Q: The target is the bacterial ribosome assembly RNA-binding protein YhbY: MSKAQRAHLRKLANPLKPTVMVGKQGLTEQLMAKIEQELTAHELIKVRLLEYKDQKDALAATMVAESGAALVGIIGHVITLYRPRPAEEG

The starting binder is a nanobody: EVQLVESGGGLVQPGRSLTLSCAASGSIFDFNVMGWYRQAPGKQRELVAAIEDVNGLYADSVKGRFTISRDNAKNSIYLQMNSLRPEDTALYYCARTERGPGSRRYWGQGTQVTVSS

In silico complex, binder last:
Amino acid sequence: MSKAQRAHLRKLANPLKPTVMVGKQGLTEQLMAKIEQELTAHELIKVRLLEYKDQKDALAATMVAESGAALVGIIGHVITLYRPRPAEEG
Amino acid sequence: EVQLVESGGGLVQPGRSLTLSCAASGSIFDFNVMGWYRQAPGKQRELVAAIEDVNGLYADSVKGRFTISRDNAKNSIYLQMNSLRPEDTALYYCARTERGPGSRRYWGQGTQVTVSS
């Protein structure tokens, strides 16, 4: 993802509200499944850290590695992820 | 089928460097995220670094010391490990995460890195 594309996605993400929350249990399999569901439905999502705020960079790395999403940015305690759906097969 | 083959592990002294390589037996351009994980004896497998496109993302324990990179022409990713410490001792795995719904992760067999005097 280019620098310009990332900047554009950050602008598109500004009005979005987080739909996934990381609580005391951390990045469980259930939470990763929710992240997968949200990426499939919306492509651009926000994940808010309610816990583990001192580990936001490492948690973002795990989300990217395990979901296949791109990291758009981290602002405060909110991680923004983008994963475009595959093009429909012709 | 896609296979991942790690290489470059070995026994090294603390403070030294190693470069790990992971070769894929198919095109990796269709898969957005490649990464390195490690598992030390008695511990759970943990993410070390991931690369999506050109940006490397790192676990806190290796940030500043390790660098992940990719070479699409060779269908390969690399992990440059500098300033190695005994706690970096682990079996290192290359992983590929398939983009899309129900994304799947594929693993190599691992390459051992041992950091000891």

Where do they meet?

A: Mainly along the target helix bearing A61, V64, A65 and E66, and around G68 just beyond it. Binder V33, L47, A50 and L57 pack here, while CDR3 reaches target E36 and R83. Binder E52, K63 and R105 form salt bridges with target R6, D57 and E66, respectively. Numbering is sequential along each chain, not an antibody scheme. All the complexes are models, and every binding outcome is a prediction drawn from them.

Q: What does the swap R105K in the binder's CDR3 do?

A: It is predicted to boost binding, and this design becomes the parent for further swaps. Arginine's salt bridge with target E66 gives way to a lysine hydrogen bond with the target A65 backbone. Binder S103 also gains hydrogen bonds to target R83 and the S67 backbone, so the benefit may come from the loop resettling.

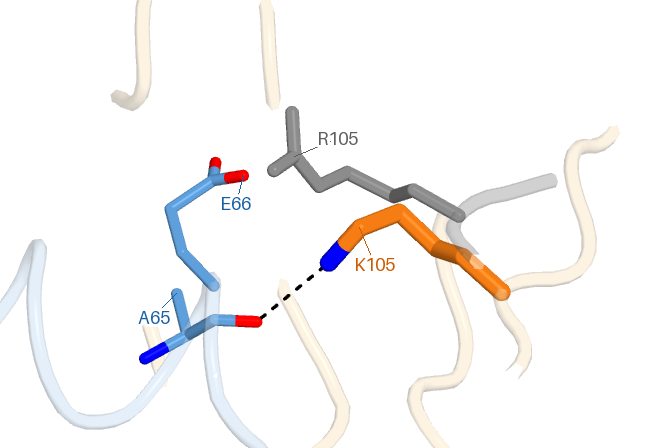
R105K beside target A65 and E66, with the old side chain gray, the new one orange and target residues blue. Only one of the repeated predictions is pictured each time, with dashes for its possible hydrogen bonds; the text counts only contacts that most of the models share.

Q: And S103P, in the same loop?

A: Predicted binding is stronger, so the proline stays. It gives up serine's hydrogen bonds but still rests against target S67, and binder E52 gains a hydrogen bond to the target M1 backbone. Proline may stiffen the loop in a useful shape.

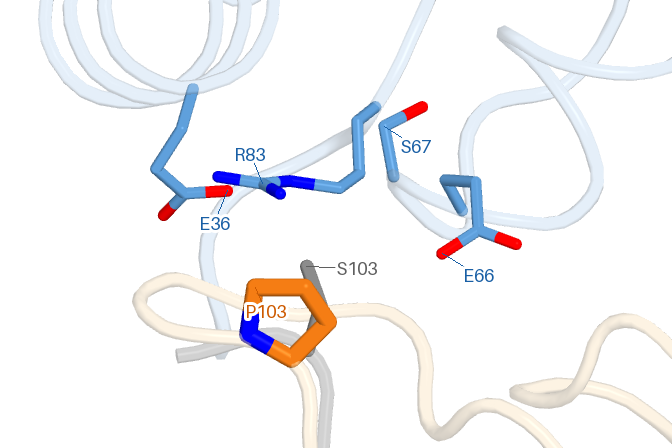
S103P with target E36, E66, S67 and R83.

Q: What about P103R with R104K?

A: That design is inferior by the score, and the parent stands. Binder R103 forms a salt bridge with target E36 but approaches the like charge of target R83, while binder G100 and G102 lose backbone hydrogen bonds. Those costs may outweigh the gains. Binder position 104 has no steady contact either way, though its share cannot be separated.

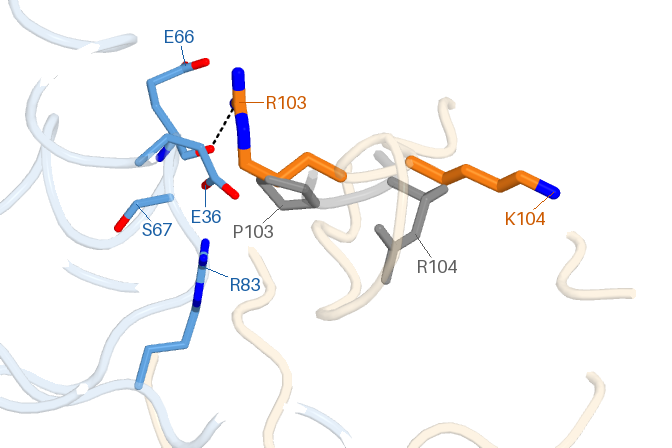
P103R and R104K with target E36, E66, S67 and R83.

Q: How do T97V and R99I fare together in CDR3?

A: They are predicted to be advantageous, and both carry forward. Hydrogen bonds to the target A65 and G68 backbones disappear, but valine still touches G68, and isoleucine lies against target R83 and P86. Binder K105 also picks up a salt bridge with target E66. Removing a positive charge near R83 may help, but neither swap can be credited alone.

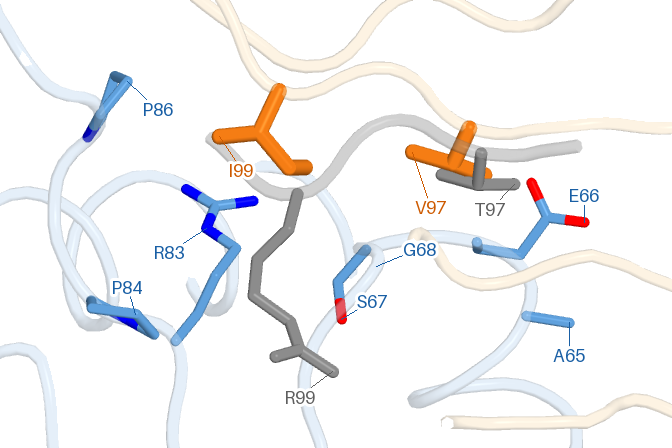
T97V and R99I with target A65 through G68, R83, P84 and P86.

Q: What of V33I in CDR1 with D53M in CDR2?

A: Predicted binding is far weaker, so both are dropped. In the parent, V33 sits against target V64 and G68, and D53 hydrogen-bonds to the target M1 backbone. Crowding or loss of that bond could matter, but the design has no reliable placement from which to read new contacts.

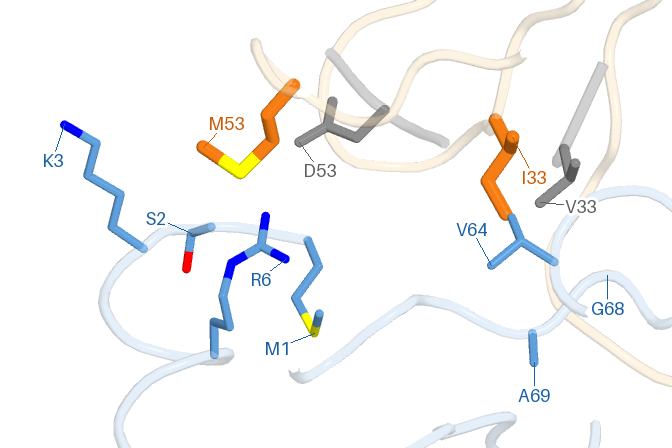
V33I and D53M with target M1, R6, V64 and G68.

Q: And L57V in CDR2 with P103M?

A: The pair is far inferior by the score. The parent's L57 reaches a hydrophobic patch of target A61, V64 and L71, while its P103 touches target E36. Valine may fall short and methionine may loosen the loop, though the modelled complex is too uncertain to tell.

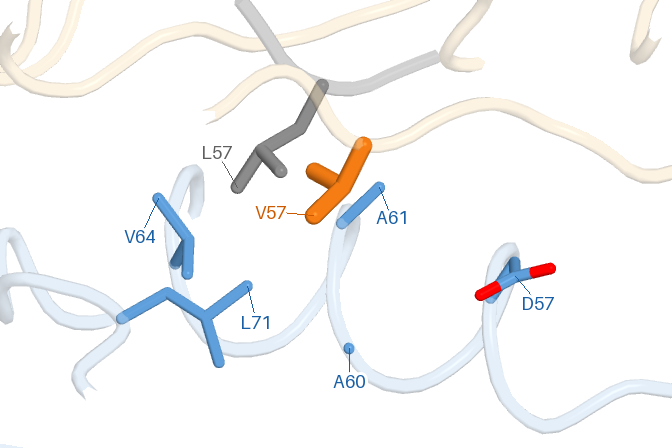
L57V with target A61, V64 and L71.

Q: Suppose the swaps are L57I and I99L?

A: They are predicted to diminish binding sharply, and the parent is unchanged. Both preserve size and hydrophobicity, so branching may matter, either against that same patch or against target R83 and P86. No dependable pose shows which.

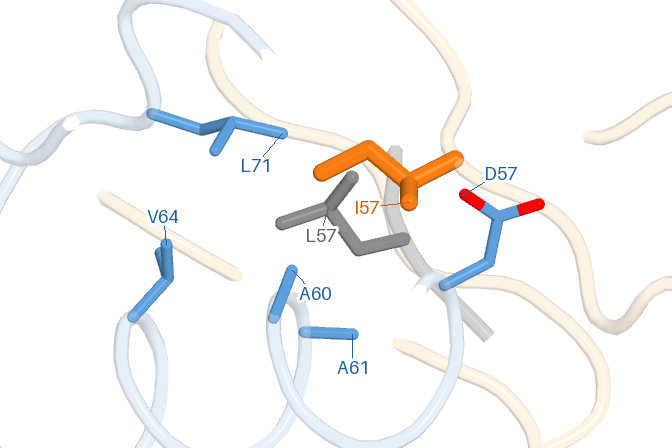
L57I with target A61, V64 and L71.

Q: What does I99D do alone?

A: It is predicted to be severely damaging. Aspartate might seem a partner for target R83, but no convincing complex emerges. Isoleucine's nonpolar contact with target R83 and P86 is plausibly worth more than a short, charged side chain.

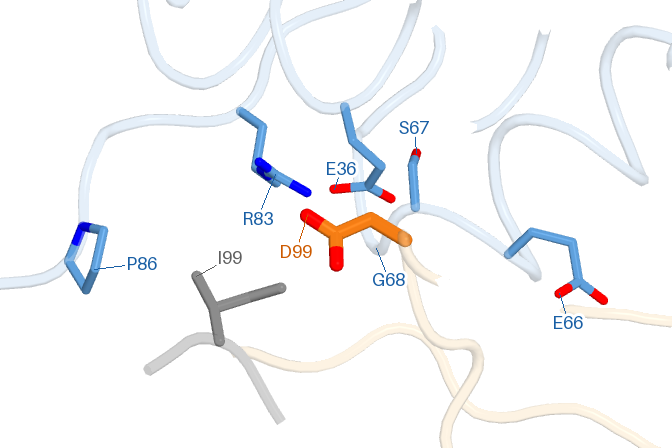
I99D laid onto the parent's pose, near target E36, R83 and P86.

Q: And D53K?

A: Predicted binding is much weaker, so aspartate stays. Lysine cannot accept a backbone hydrogen bond from target M1 and would bring positive charge near the target's basic N-terminal stretch. That is inference, since this design's position is unresolved.

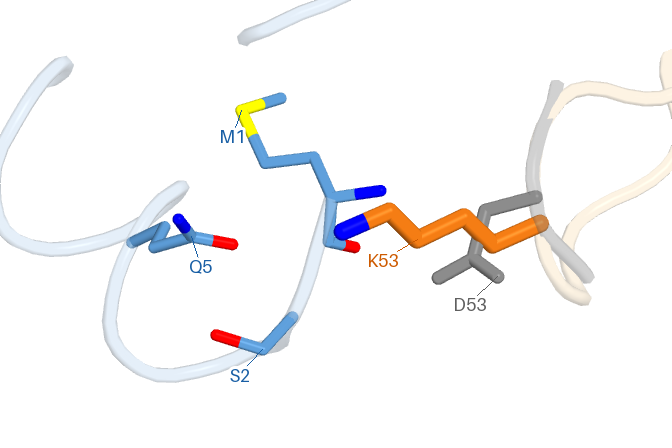
D53K laid onto the parent's pose, near target M1, S2 and Q5.

Q: How about V97E?

A: It is far inferior by the score, with no trustworthy pose. Valine lies against target G68, where a longer, charged glutamate may be hard to bury, especially near target E66.

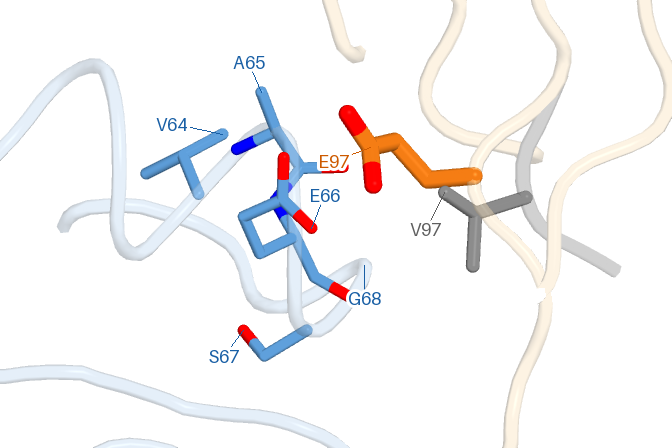
V97E laid onto the parent's pose, beside target V64 through G68.

Q: What happens with V54D in CDR2?

A: This design is superior by the score and becomes the parent. Neither valine nor aspartate touches the target consistently, so the contacts do not explain the gain.

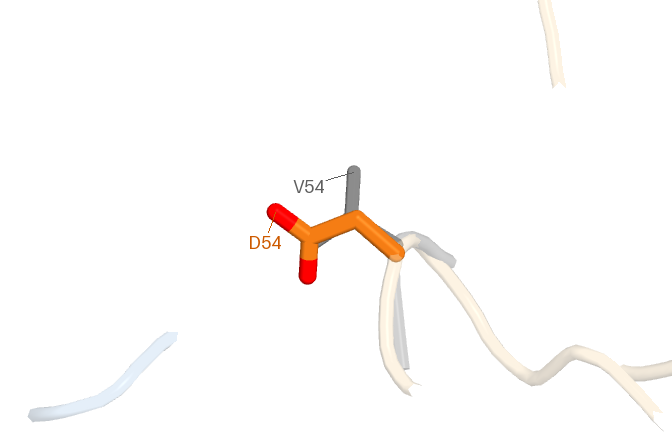
V54D, with no target residue close enough to draw.

Q: And N32H with V33I in CDR1?

A: Together they are predicted to diminish binding greatly, and neither is kept. The parent's N32 only grazes target G68, whereas its V33 packs against target V64 and G68. Both designs containing V33I lack a credible pose, which suggests limited room, but that swap never appears alone.

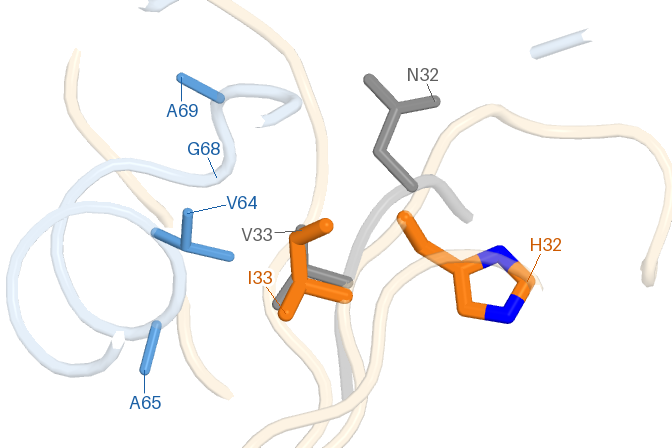
N32H and V33I with target V64, A65, G68 and A69.

Q: What does V97I do?

A: Predicted binding is far weaker, and valine remains. Isoleucine adds just one carbon, yet the binder can no longer be placed reliably. Target G68 has no side chain, so valine probably sits close to the backbone with little space to spare.

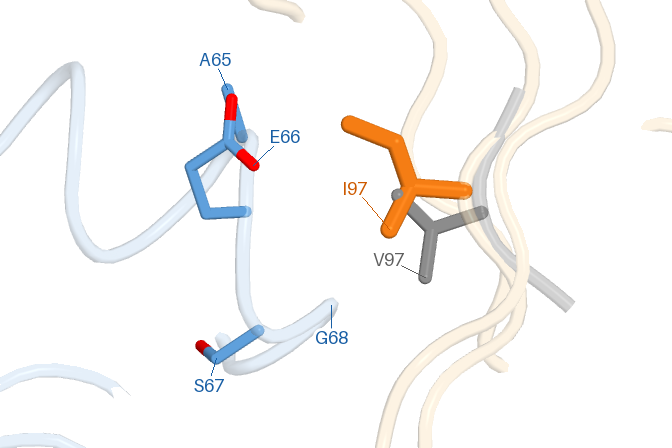
V97I laid onto the parent's pose, beside target A65 through G68.

Q: And K105Y?

A: The swap is predicted to be highly damaging. Tyrosine cannot reproduce lysine's salt bridge with target E66, and its ring may fit poorly, although its own contacts are uncertain.

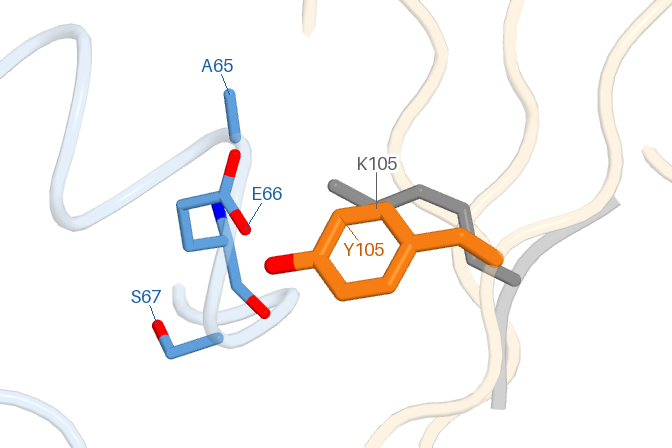
K105Y laid onto the parent's pose, beside target A65, E66 and S67.

Q: What about V97E now that the parent carries D54?

A: It is again far inferior by the score, without a settled pose. The CDR2 change apparently does nothing to make glutamate suit the contact with target G68.

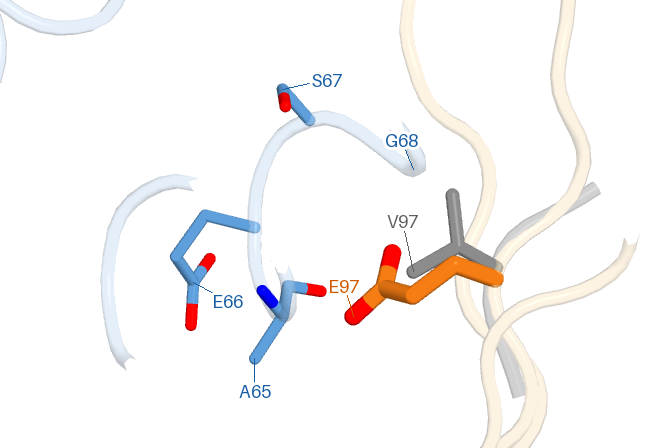
V97E laid onto the parent's pose, near target A65, E66, S67 and G68.

Q: How do I28T and F29Y in CDR1 fare?

A: They are predicted to boost binding, and both join the parent. Neither position holds a steady target contact before or after. Nearby binder F31 gains packing against target Y82, while binder D53 loses its hydrogen bond to target M1 and binder I99 leaves target P86. An indirect adjustment of CDR1 is plausible, from either swap or both.

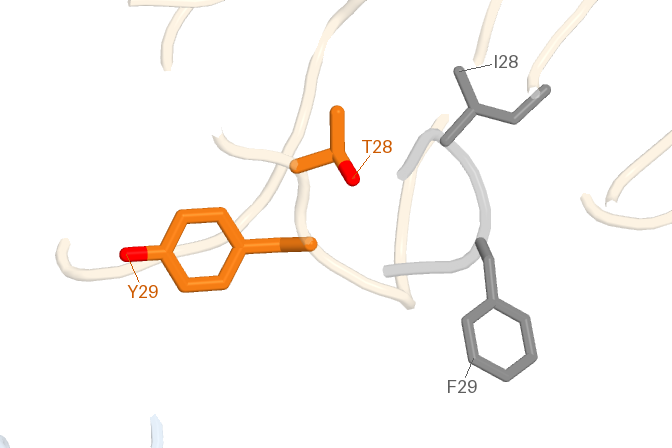
I28T and F29Y, with the old binder laid onto the new pose and no target residue close enough to draw.

Q: And E52Y in CDR2?

A: Predicted binding is much weaker, so glutamate stays. It forms a salt bridge with target R6, hydrogen-bonds to the target M1 backbone and touches target A70. Tyrosine yields no reliable complex, perhaps because it removes the charge while adding bulk.

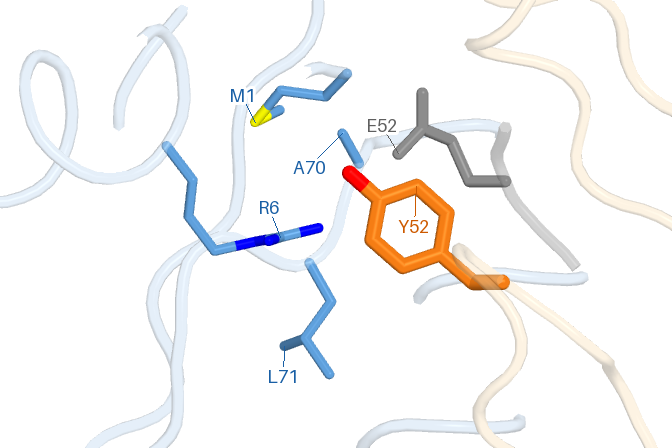
E52Y with target M1, R6, A70 and L71.

Q: What about A50Y in CDR2 with K105Y?

A: This design is far inferior by the score, and its placement is uncertain. The small binder A50 rests on target A65, where a ring might clash. But K105Y, which removes the charge pairing with target E66, is already predicted to be damaging alone, so little can be concluded about A50Y.

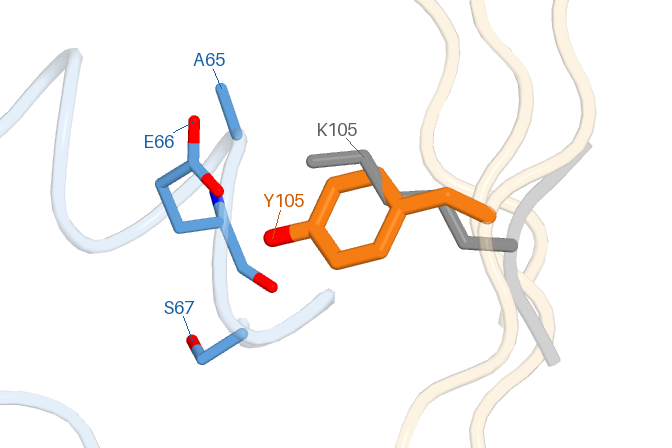
K105Y laid onto the parent's pose, near target A65, E66 and S67.

Q: Which design comes out best overall?

A: The one carrying I28T, F29Y, V54D, T97V, R99I, S103P and R105K. It is far superior to the start by the score, and its interface is predicted with confidence. Its sequence is: EVQLVESGGGLVQPGRSLTLSCAASGSTYDFNVMGWYRQAPGKQRELVAAIEDDNGLYADSVKGRFTISRDNAKNSIYLQMNSLRPEDTALYYCARVEIGPGPRKYWGQGTQVTVSS

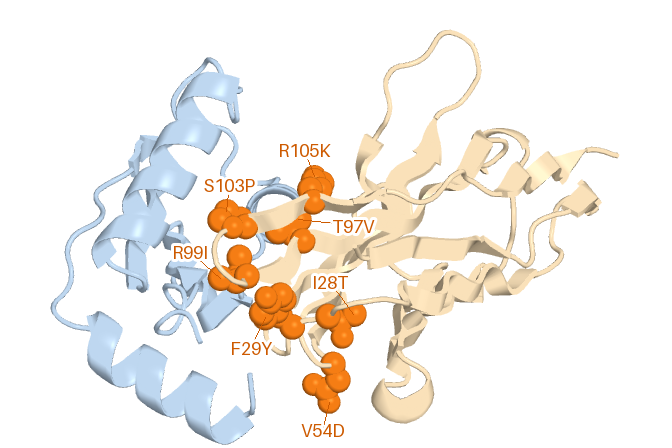
The whole final complex, with the target pale blue, the binder pale orange and side chains that differ from the start as orange spheres.

Q: So what does this target want from a binder?

A: The predictions favor a closely fitted nonpolar center: binder V33, L47, A50, L57 and V97 over target A61, V64, A65, G68 and L71. Beside it, binder F31 and I99 pack around target R83, and binder Y37 hydrogen-bonds to target E66. Complementary charges surround this center, with binder E52 facing target R6, binder K63 facing target D57 and binder K105 facing target E66. Support for F31 and the framework residues comes from modelled contacts alone.

On the binder, the predictions also favor proline at 103, aspartates at 53 and 54, and T28 with Y29, so positions without direct contact deserve attention too. They disfavor acidic side chains at 97 or 99, extra bulk at 97, lysine at 53, and tyrosine at 52 or 105. Even conservative swaps at 33 and 57 look risky, though that evidence comes only from paired changes.